# Substitutions in a minibinder against a Bacteroidota thioredoxin family protein

The target, a thioredoxin family protein from Bacteroidota: MIFNEASRHFSYPGFLDYAAQEVALNESRPERIADPKYAHYTKLNFQRMKRWDKTFVPDEQIIEQLKTAGPQEWWVITEAWCGDSAQNLPVIAALAREAGIPLHIVLRDENPGIMDQFLTNGSKSIPILVSFDQQGQQLFRWGPRPAAAQLLMEDWKANPAGRDFEAFELEMHRWYTENKGKDTQAAILDLV

The starting minibinder, 63 residues long: MFEIDDDDDPDDLFDAFEDILEAFNENGPTDETVEAAAEIIARFAQTDPPMADYLRRLLEFFL

Backbone model:
Amino acid sequence: MIFNEASRHFSYPGFLDYAAQEVALNESRPERIADPKYAHYTKLNFQRMKRWDKTFVPDEQIIEQLKTAGPQEWWVITEAWCGDSAQNLPVIAALAREAGIPLHIVLRDENPGIMDQFLTNGSKSIPILVSFDQQGQQLFRWGPRPAAAQLLMEDWKANPAGRDFEAFELEMHRWYTENKGKDTQAAILDLV
Amino acid sequence: MFEIDDDDDPDDLFDAFEDILEAFNENGPTDETVEAAAEIIARFAQTDPPMADYLRRLLEFFL
């Protein structure tokens, strides 16, 4: 199983600790920051993940159906600066926790050999969730975002209409806020 | 009326701001909720100007 080659991996609480450390390092050592937008997004995303953790209530019927699926473990390729990761990883983590599914998180840029196995139309899009059975066979792959959110991204790329990424990100955030994790949960259940 | 936590914990301020935005979807903006959001932005401006700028743009987008 390719994820055994990861340089390190995190539990979800461990990933939150990692993100908190990145925020603290960016603030105490600002010379380390090549692009100030990444520092901003890392901090914004950390706040968003904590809010998801306080407010998100997983669907009880989906949890029960996940519990009846065969033994599996989940791996997510992500980064702390990725906005779609911040909006989806808390949902994935809540499902895994409530269903008793082991969850492991790896960083994209530390693991190019792993990321290269899970490209989306040739791009290193994240987050990517991959499930494996007890023999290490891949069961499914999900990501980087729910179908409706993907359509918003594709529409913006095809017709920006004067919207830069920062303006588009506001639209994407509203979509996730209104959706409340419903589409991510449903899509993962359909794959299990 | 949304109450702002007195200890100015960034997590609490951020949560209060997002609660206001969600209320806009249910009840529309009111003078009270817009003023509360503006106060949170002002508090972030003292310690985290990039976050304050982001939250201001987000408020304008939701209005």
């Amino acid at each position: 199983m390719i994820f055994n080659e990861a340089s390190r991996h995190f539990s979800y609480p461990g990933f939150l600790d990692y993100a908190a450390q990145e925020v603290a390092l960016n603030e105490s050592r600002p010379e380390r920051i090549a692009d100030p937008k990444y520092a901003h997004y890392t901090k914004l995303n950390f706040q968003r993940m904590k809010r998801w953790d306080k407010t998100f209530v997983p669907d009880e019927q989906i949890i029960e159906q996940l519990k009846t699926a065969g033994p599996q473990e989940w791996w997510v390729i992500t980064e702390a600066w990725c906005g779609d990761s911040a909006q989806n990883l808390p949902v994935i983590a809540a499902l895994a926790r409530e269903a008793g599914i082991p969850l492991h998180i790896v960083l994209r840029d530390e693991n190019p050999g792993i990321m290269d196995q899970f490209l989306t139309n040739g791009s290193k899009s994240i987050p990517i969730l991959v499930s494996f059975d007890q023999q290490g066979q891949q069961l499914f792959r999900w990501g980087p975002r729910p179908a409706a959110a993907q359509l918003l991204m594709e529409d913006w790329k095809a017709n920006p209409a004067g919207r830069d990424f920062e303006a588009f990100e506001l639209e994407m955030h509203r979509w996730y806020t209104e959706n409340k994790g419903k589409d991510t949960q449903a899509a993962i259940l359909d794959l299990v | 009326m949304f109450e702002i936590d007195d200890d100015d914990d960034p997590d609490d301020l951020f949560d209060a701001f997002e609660d206001i935005l969600e209320a806009f979807n249910e009840n529309g903006p009111t003078d009270e909720t817009v003023e509360a959001a503006a106060e949170i932005i002002a508090r972030f401006a003292q310690t985290d100007p990039p976050m304050a700028d982001y939250l201001r743009r987000l408020l304008e987008f939701f209005l």

The site was mostly helical. One stretch of the target supplied H40, K43, L44, Q47, R48, K50, R51 and K54, and another ran from D164 to K180, including L170, H173 and R174. The binder's helix 1 lay mainly against the first and its helix 3 mainly against the second. All structures and binding outcomes here were computed, and none was measured in an assay.

Each mutant was made from the current lead, initially the starting design, and compared with it. All substitutions are in the binder.

## Helix 1 and the surface around target R51

E18N/E22R/F62M gave a large predicted loss. Binder E22 had formed salt bridges with target R51 and K180, whereas arginine put a positive charge beside R51. The shorter N18 still touched target R51 but lost the hydrogen bond to H173, and M62 lay against target R174 as phenylalanine had. Charge repulsion seemed the likeliest cause, although the substitutions were not separated.

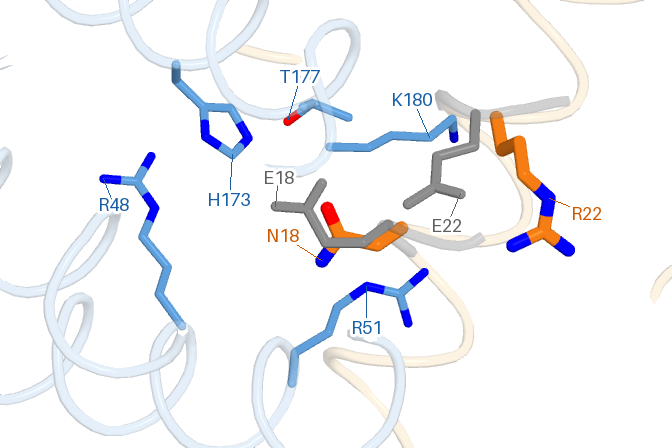
E22R and E18N near target R51, H173 and K180, with old side chains in gray, new ones in orange and target residues in blue. The close-ups each come from a single predicted structure, whose polar contacts are dashed; only those that persist from model to model count as bonds in the text.

With P10L/F14N/L58F, the modelled interaction got much weaker. Binder F14 had nestled among target L44, Q47, R48 and R51, where a ring could cover both leucine and the hydrocarbon stems of polar side chains. The small, polar N14 only grazed target Q47 and R51. Binder position 10 stayed marginal and F58 kept its predecessor's partners, so the lost ring was the most visible damage.

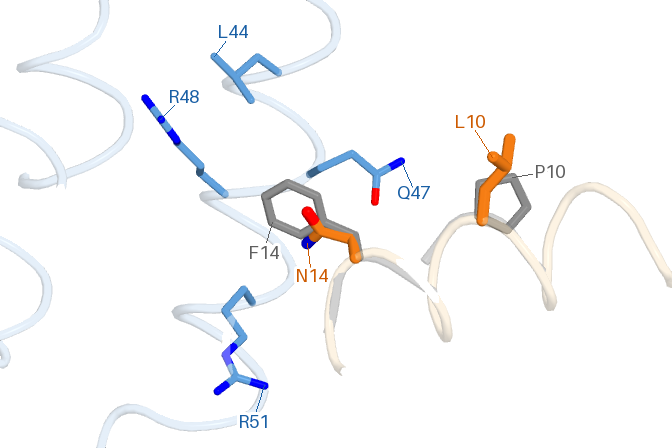
F14N and P10L with target L44, Q47, R48 and R51.

E22D/R57E was expected to be a weaker binder. The shorter D22 kept the salt bridges to target R51 and K180 but no longer reached T177. Reversing the charge at binder position 57 removed the salt bridge to target E166, leaving glutamate resting on L170. Binder Y54 also lost its hydrogen bond to target E169 and gained one to H173, so the effects extended beyond the substituted sites.

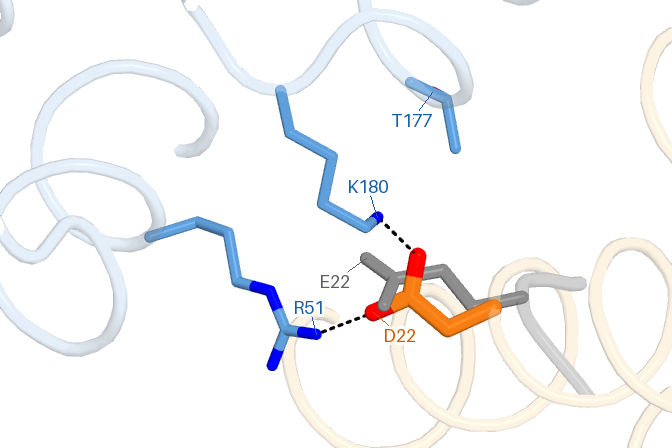
E22D with target R51, T177 and K180.

P10Q/F14M/P50R was predicted to bind far more weakly. Binder Q10 added a hydrogen bond to target K43, and R50 came to lie against target H40. However, M14 retained only target Q47 from the patch that phenylalanine had covered. A flexible hydrophobic chain was probably a poor replacement for a flat ring, though the new arginine near a basic surface may also have hurt.

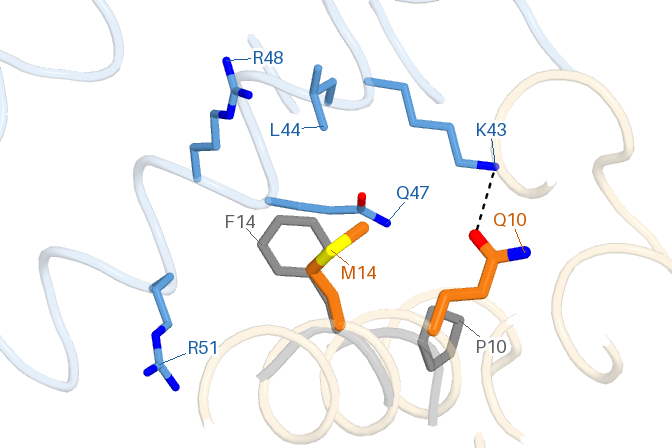
F14M and P10Q with target K43, L44, Q47, R48 and R51.

F14W/M51N was also much less likely to bind, by the model. Despite its larger ring, W14 touched target L44 and Q47 while losing R48 and R51. Binder M51 had sat against target L44, and asparagine only brushed that area. Poor tryptophan fit, loss of hydrophobic cover on the leucine, or both could have been responsible.

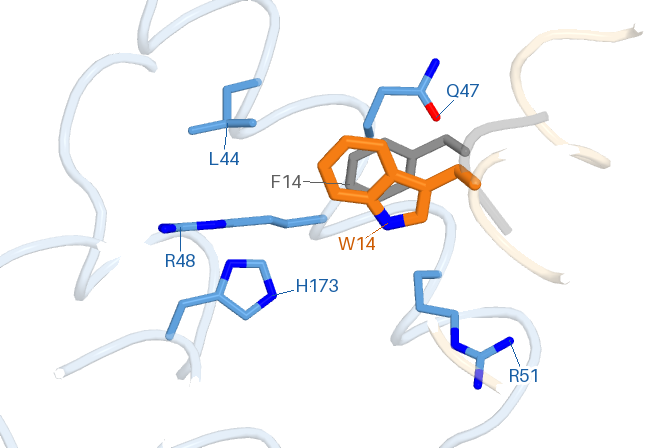
F14W with target L44, Q47, R48, R51 and H173.

## Helix 3 and the flanking charge pairs

Y54F/L58M/F62L left predicted binding about the same, and the starting design remained the current lead. Without the tyrosine hydroxyl, binder position 54 lost its hydrogen bonds to target R48 and E169, but the ring still lay against L44, E169 and L170 and now met H173. Binder M58 kept target L170 and H173, and L62 kept target R174. In this combination, preserving the hydrophobic contacts appeared to be enough.

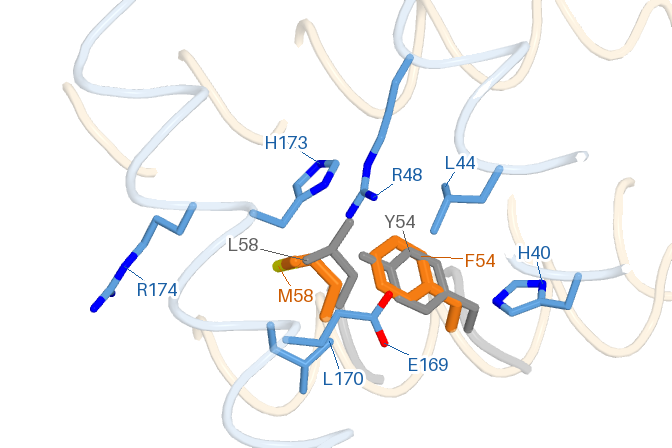
Y54F and L58M with target L44, R48, E169, L170 and H173.

For D11Q/D48Q the result was a predicted loss. Binder D11 had paired with target K50, and binder D48, in a loop, with target K43. Both glutamines stayed in contact, Q11 hydrogen bonding to the backbone of target Q47 and Q48 to target K43. Neutral hydrogen bonds apparently did not make up for the salt bridges, though either substitution could have carried the cost.

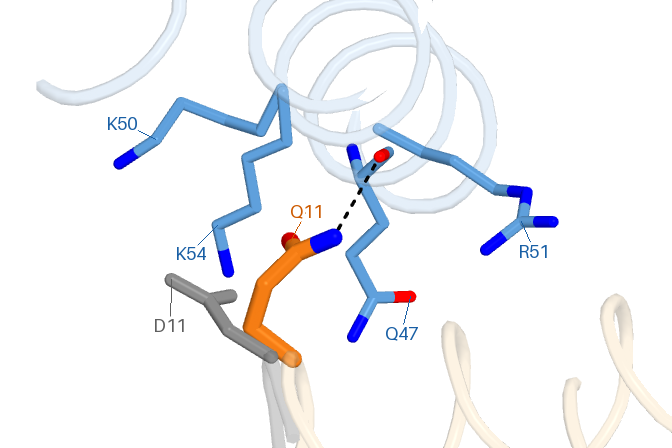
D11Q with target Q47, K50, R51 and K54.

The modelled interaction got much weaker with D15G/F62L. Glycine kept the backbone hydrogen bond to target R51 but had no side chain for the salt bridges that D15 had made with target R51 and K54. It may also have destabilized helix 1. Binder L62 still touched target R174 and had been tolerated in the Y54F/L58M/F62L mutant, which made D15G the main suspect.

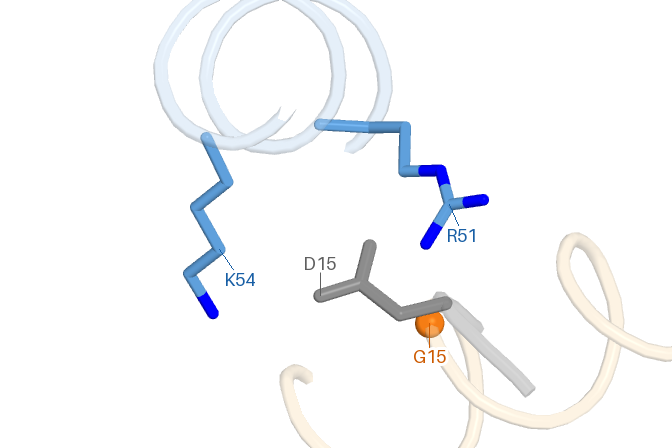
D15G with target R51 and K54.

D11L/Y54F/L58F was expected to be a much weaker binder. Binder L11 lay against target Q47 and K50 but could not form a salt bridge. Binder F54 again lacked the hydroxyl's hydrogen bonds, and F58 touched target R174 as well as L170 and H173. Since Y54F had been tolerated in another combination, suspicion fell on the missing charge at position 11 or the extra bulk at 58.

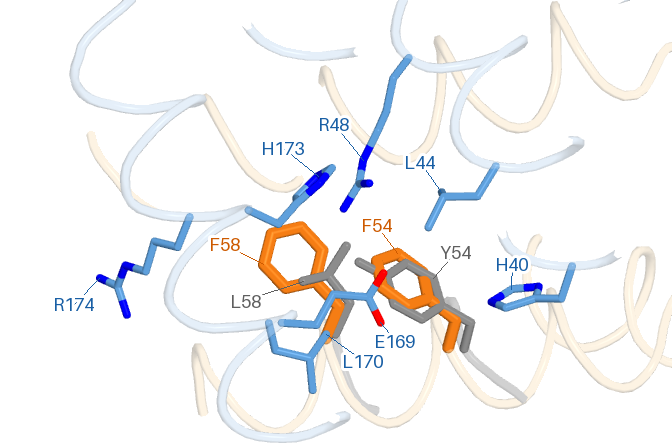
Y54F and L58F with target L44, R48, E169, L170, H173 and R174.

D11N/F14Q/R57F produced a large predicted loss. The model could not place this mutant on the target with confidence, so its contacts could not be read. The substitutions removed the acid that had paired with target K50, the ring beside target L44 and Q47, and the base that had paired with target E166. Any of these could have contributed.

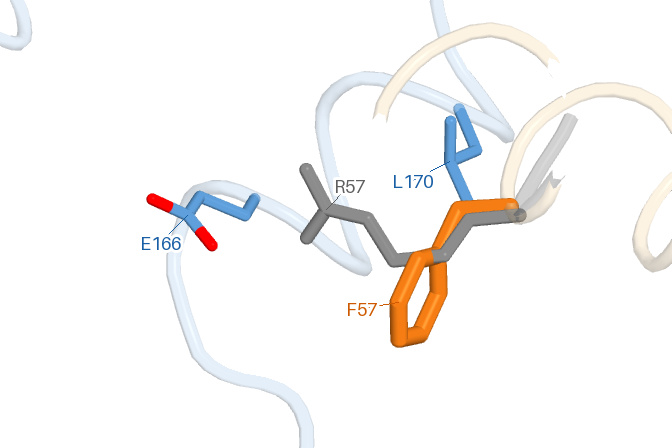
R57F laid onto the earlier design's pose, with target E166 and L170.

## Along the target's K50 to K54 and H173 to E178 stretches

D11E/N25S/F61V was predicted to bind more tightly and became the current lead. The longer E11 kept its charge and its contact with target K50, while its salt bridge moved to K54. Binder N25 had only skimmed target E178, whereas serine hydrogen bonded to it. The smaller V61 kept phenylalanine's contacts with target L170, E171 and R174 and added a backbone hydrogen bond to R174, perhaps by letting helix 3 settle closer. Binder D15 lost its salt bridge to target R51, but the combination came out ahead, with no substitution isolated as the cause.

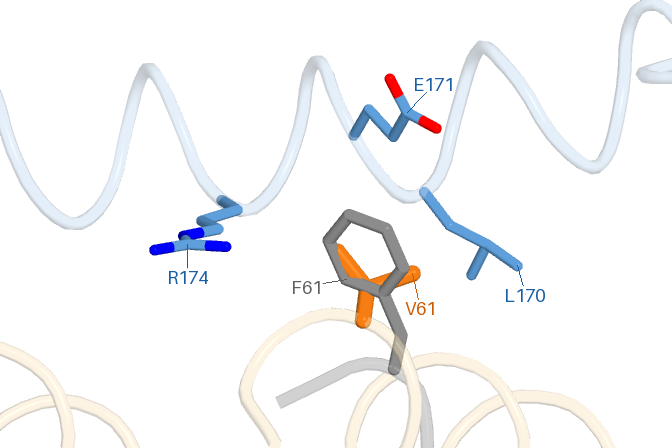
F61V with target L170, E171 and R174.

On that background, D15Q/F62D was far less likely to bind, by the model. Binder Q15 hydrogen bonded to target R51 and the backbone of Q47, but gave up the salt bridge to K54, as did neighboring binder E11. Binder D62 formed a salt bridge with target R174 in place of the ring's contacts with R174 and T177. The new polar contacts may have been a poor trade for hydrophobic cover, or the longer glutamine may have shifted helix 1.

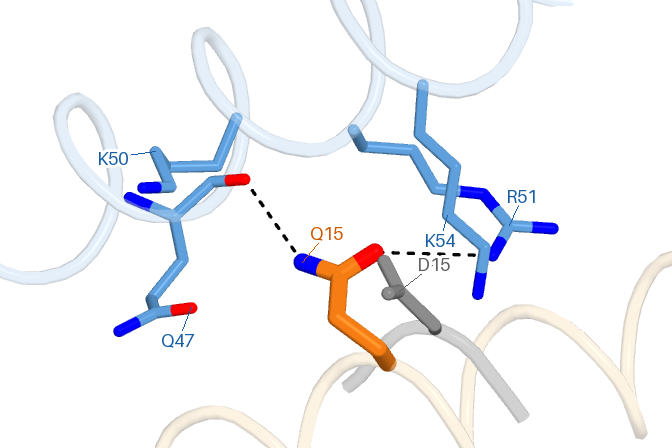
D15Q with target Q47, K50, R51 and K54.

F14Y/E18M brought a predicted gain and took over as the current lead. Tyrosine kept a ring against target Q47 and R48, exchanged contact with L44 for R51, and hydrogen bonded to H173. Binder E18 had bonded to that histidine and formed a salt bridge with target R48, while methionine simply lay along R51. Binder D15 also regained its salt bridge to target R51. The substitutions may have been complementary, with the new hydroxyl taking over the histidine from glutamate, but neither was tried alone.

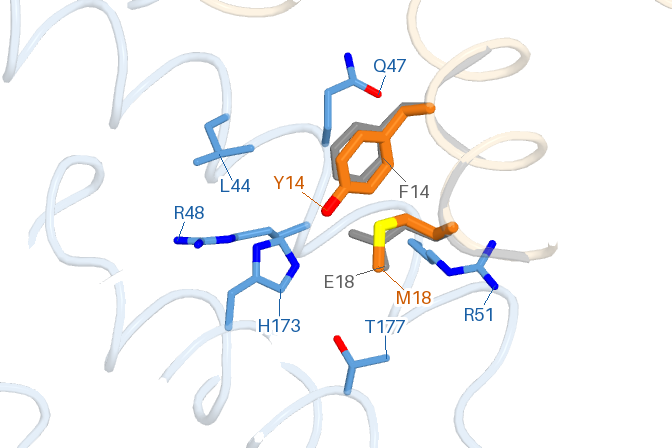
F14Y and E18M with target L44, Q47, R48, R51 and H173.

D48E/M51D/F62Q was predicted to bind much more weakly. No reliable arrangement of the complex emerged, so the explanation rested on the old contacts. D48E preserved the charge that had faced target K43, but the other substitutions put polar groups where hydrophobic side chains had covered target L44, R174 and T177. An aspartate beside the leucine seemed particularly ill suited.

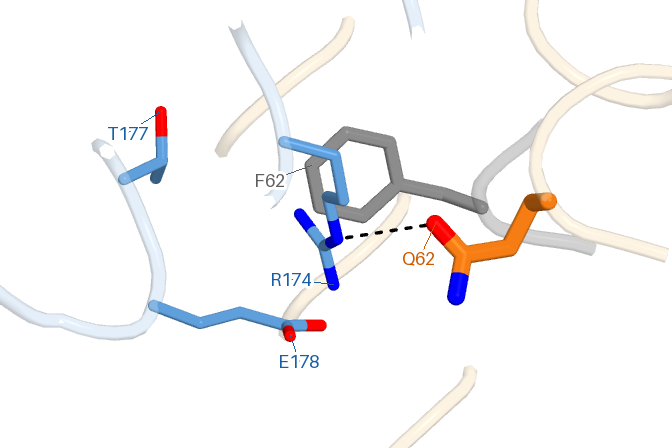
F62Q with target R174, T177 and E178.

## Helix 2, a loop and binder position 15

D6P/A36V/E39Q made no appreciable difference to the modelled interaction and was not carried forward. Binder position 6, in a loop, and positions 36 and 39, in helix 2, had no persistent contact with the target before or after, which fitted the unchanged outcome.

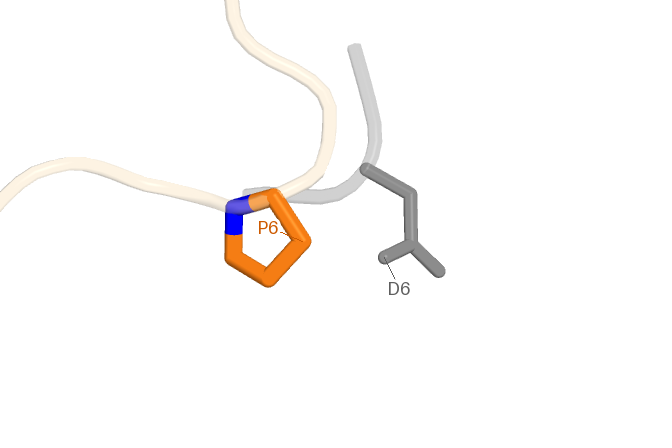
D6P, with no target residue close enough to be drawn.

With D15N/D31E/T33S, predicted binding again held about level, and the current lead stayed. The helix 2 positions, 31 and 33, made no lasting target contact. Binder N15 lost the salt bridges to target R51 and K54 but kept the backbone hydrogen bond to R51 and hydrogen bonded to it through the side chain too. Alongside the glycine and glutamine mutants, this suggested that a short polar side chain mattered more here than charge.

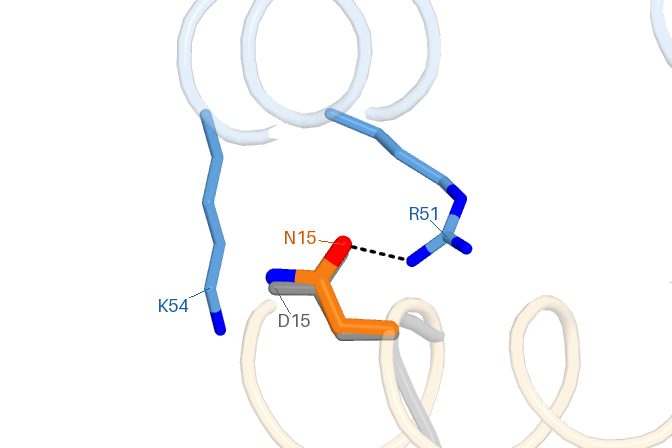
D15N with target R51 and K54.

## What the target wants from a binder

The best design overall carried D11E/F14Y/E18M/N25S/F61V. It was expected to be a stronger binder than the starting design, and its interface was predicted with confidence.

Its sequence: MFEIDDDDDPEDLYDAFMDILEAFSENGPTDETVEAAAEIIARFAQTDPPMADYLRRLLEVFL

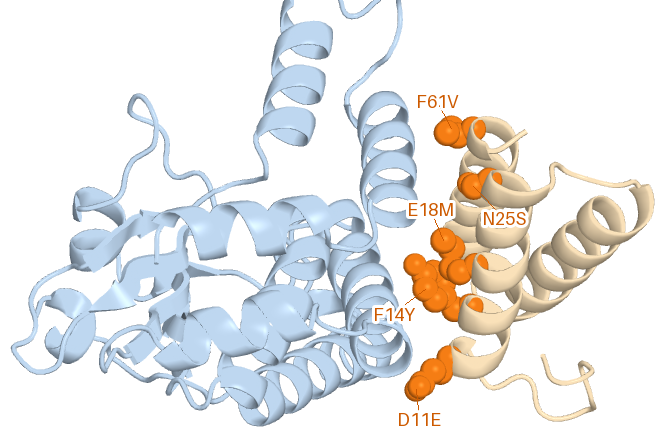
The whole final complex, with the target in pale blue, the binder in pale orange and side chains that differ from the start as orange spheres.

Because every mutant combined substitutions, preferences at single positions remained inferences. On binder helix 1, the predictions favored phenylalanine or tyrosine at 14 against target Q47, R48 and R51, with Y14 and M18 the preferred pairing. Around that ring they favored acids facing the target's basic residues: glutamate at 11 for K50 and K54, and at 22 for R51 and K180. Binder position 15 took aspartate or asparagine, and serine at 25 suited target E178. Binder D19 also paired with target R51 but was never varied.

On helix 3, the predictions favored a hydrophobic face over target L44, L170, H173 and R174: methionine at 51, tyrosine or phenylalanine at 54, leucine or methionine at 58, valine at 61, and phenylalanine or leucine at 62. Binder D48 and R57 flanked this face, pairing with target K43 and E166, and appeared worth keeping.

The changes to avoid, judging from the predicted losses they accompanied, were non-aromatic residues or tryptophan at binder position 14, neutral residues at 11, glycine or glutamine at 15, a positive charge at 22, phenylalanine at 58, and polar residues at 51 or 62.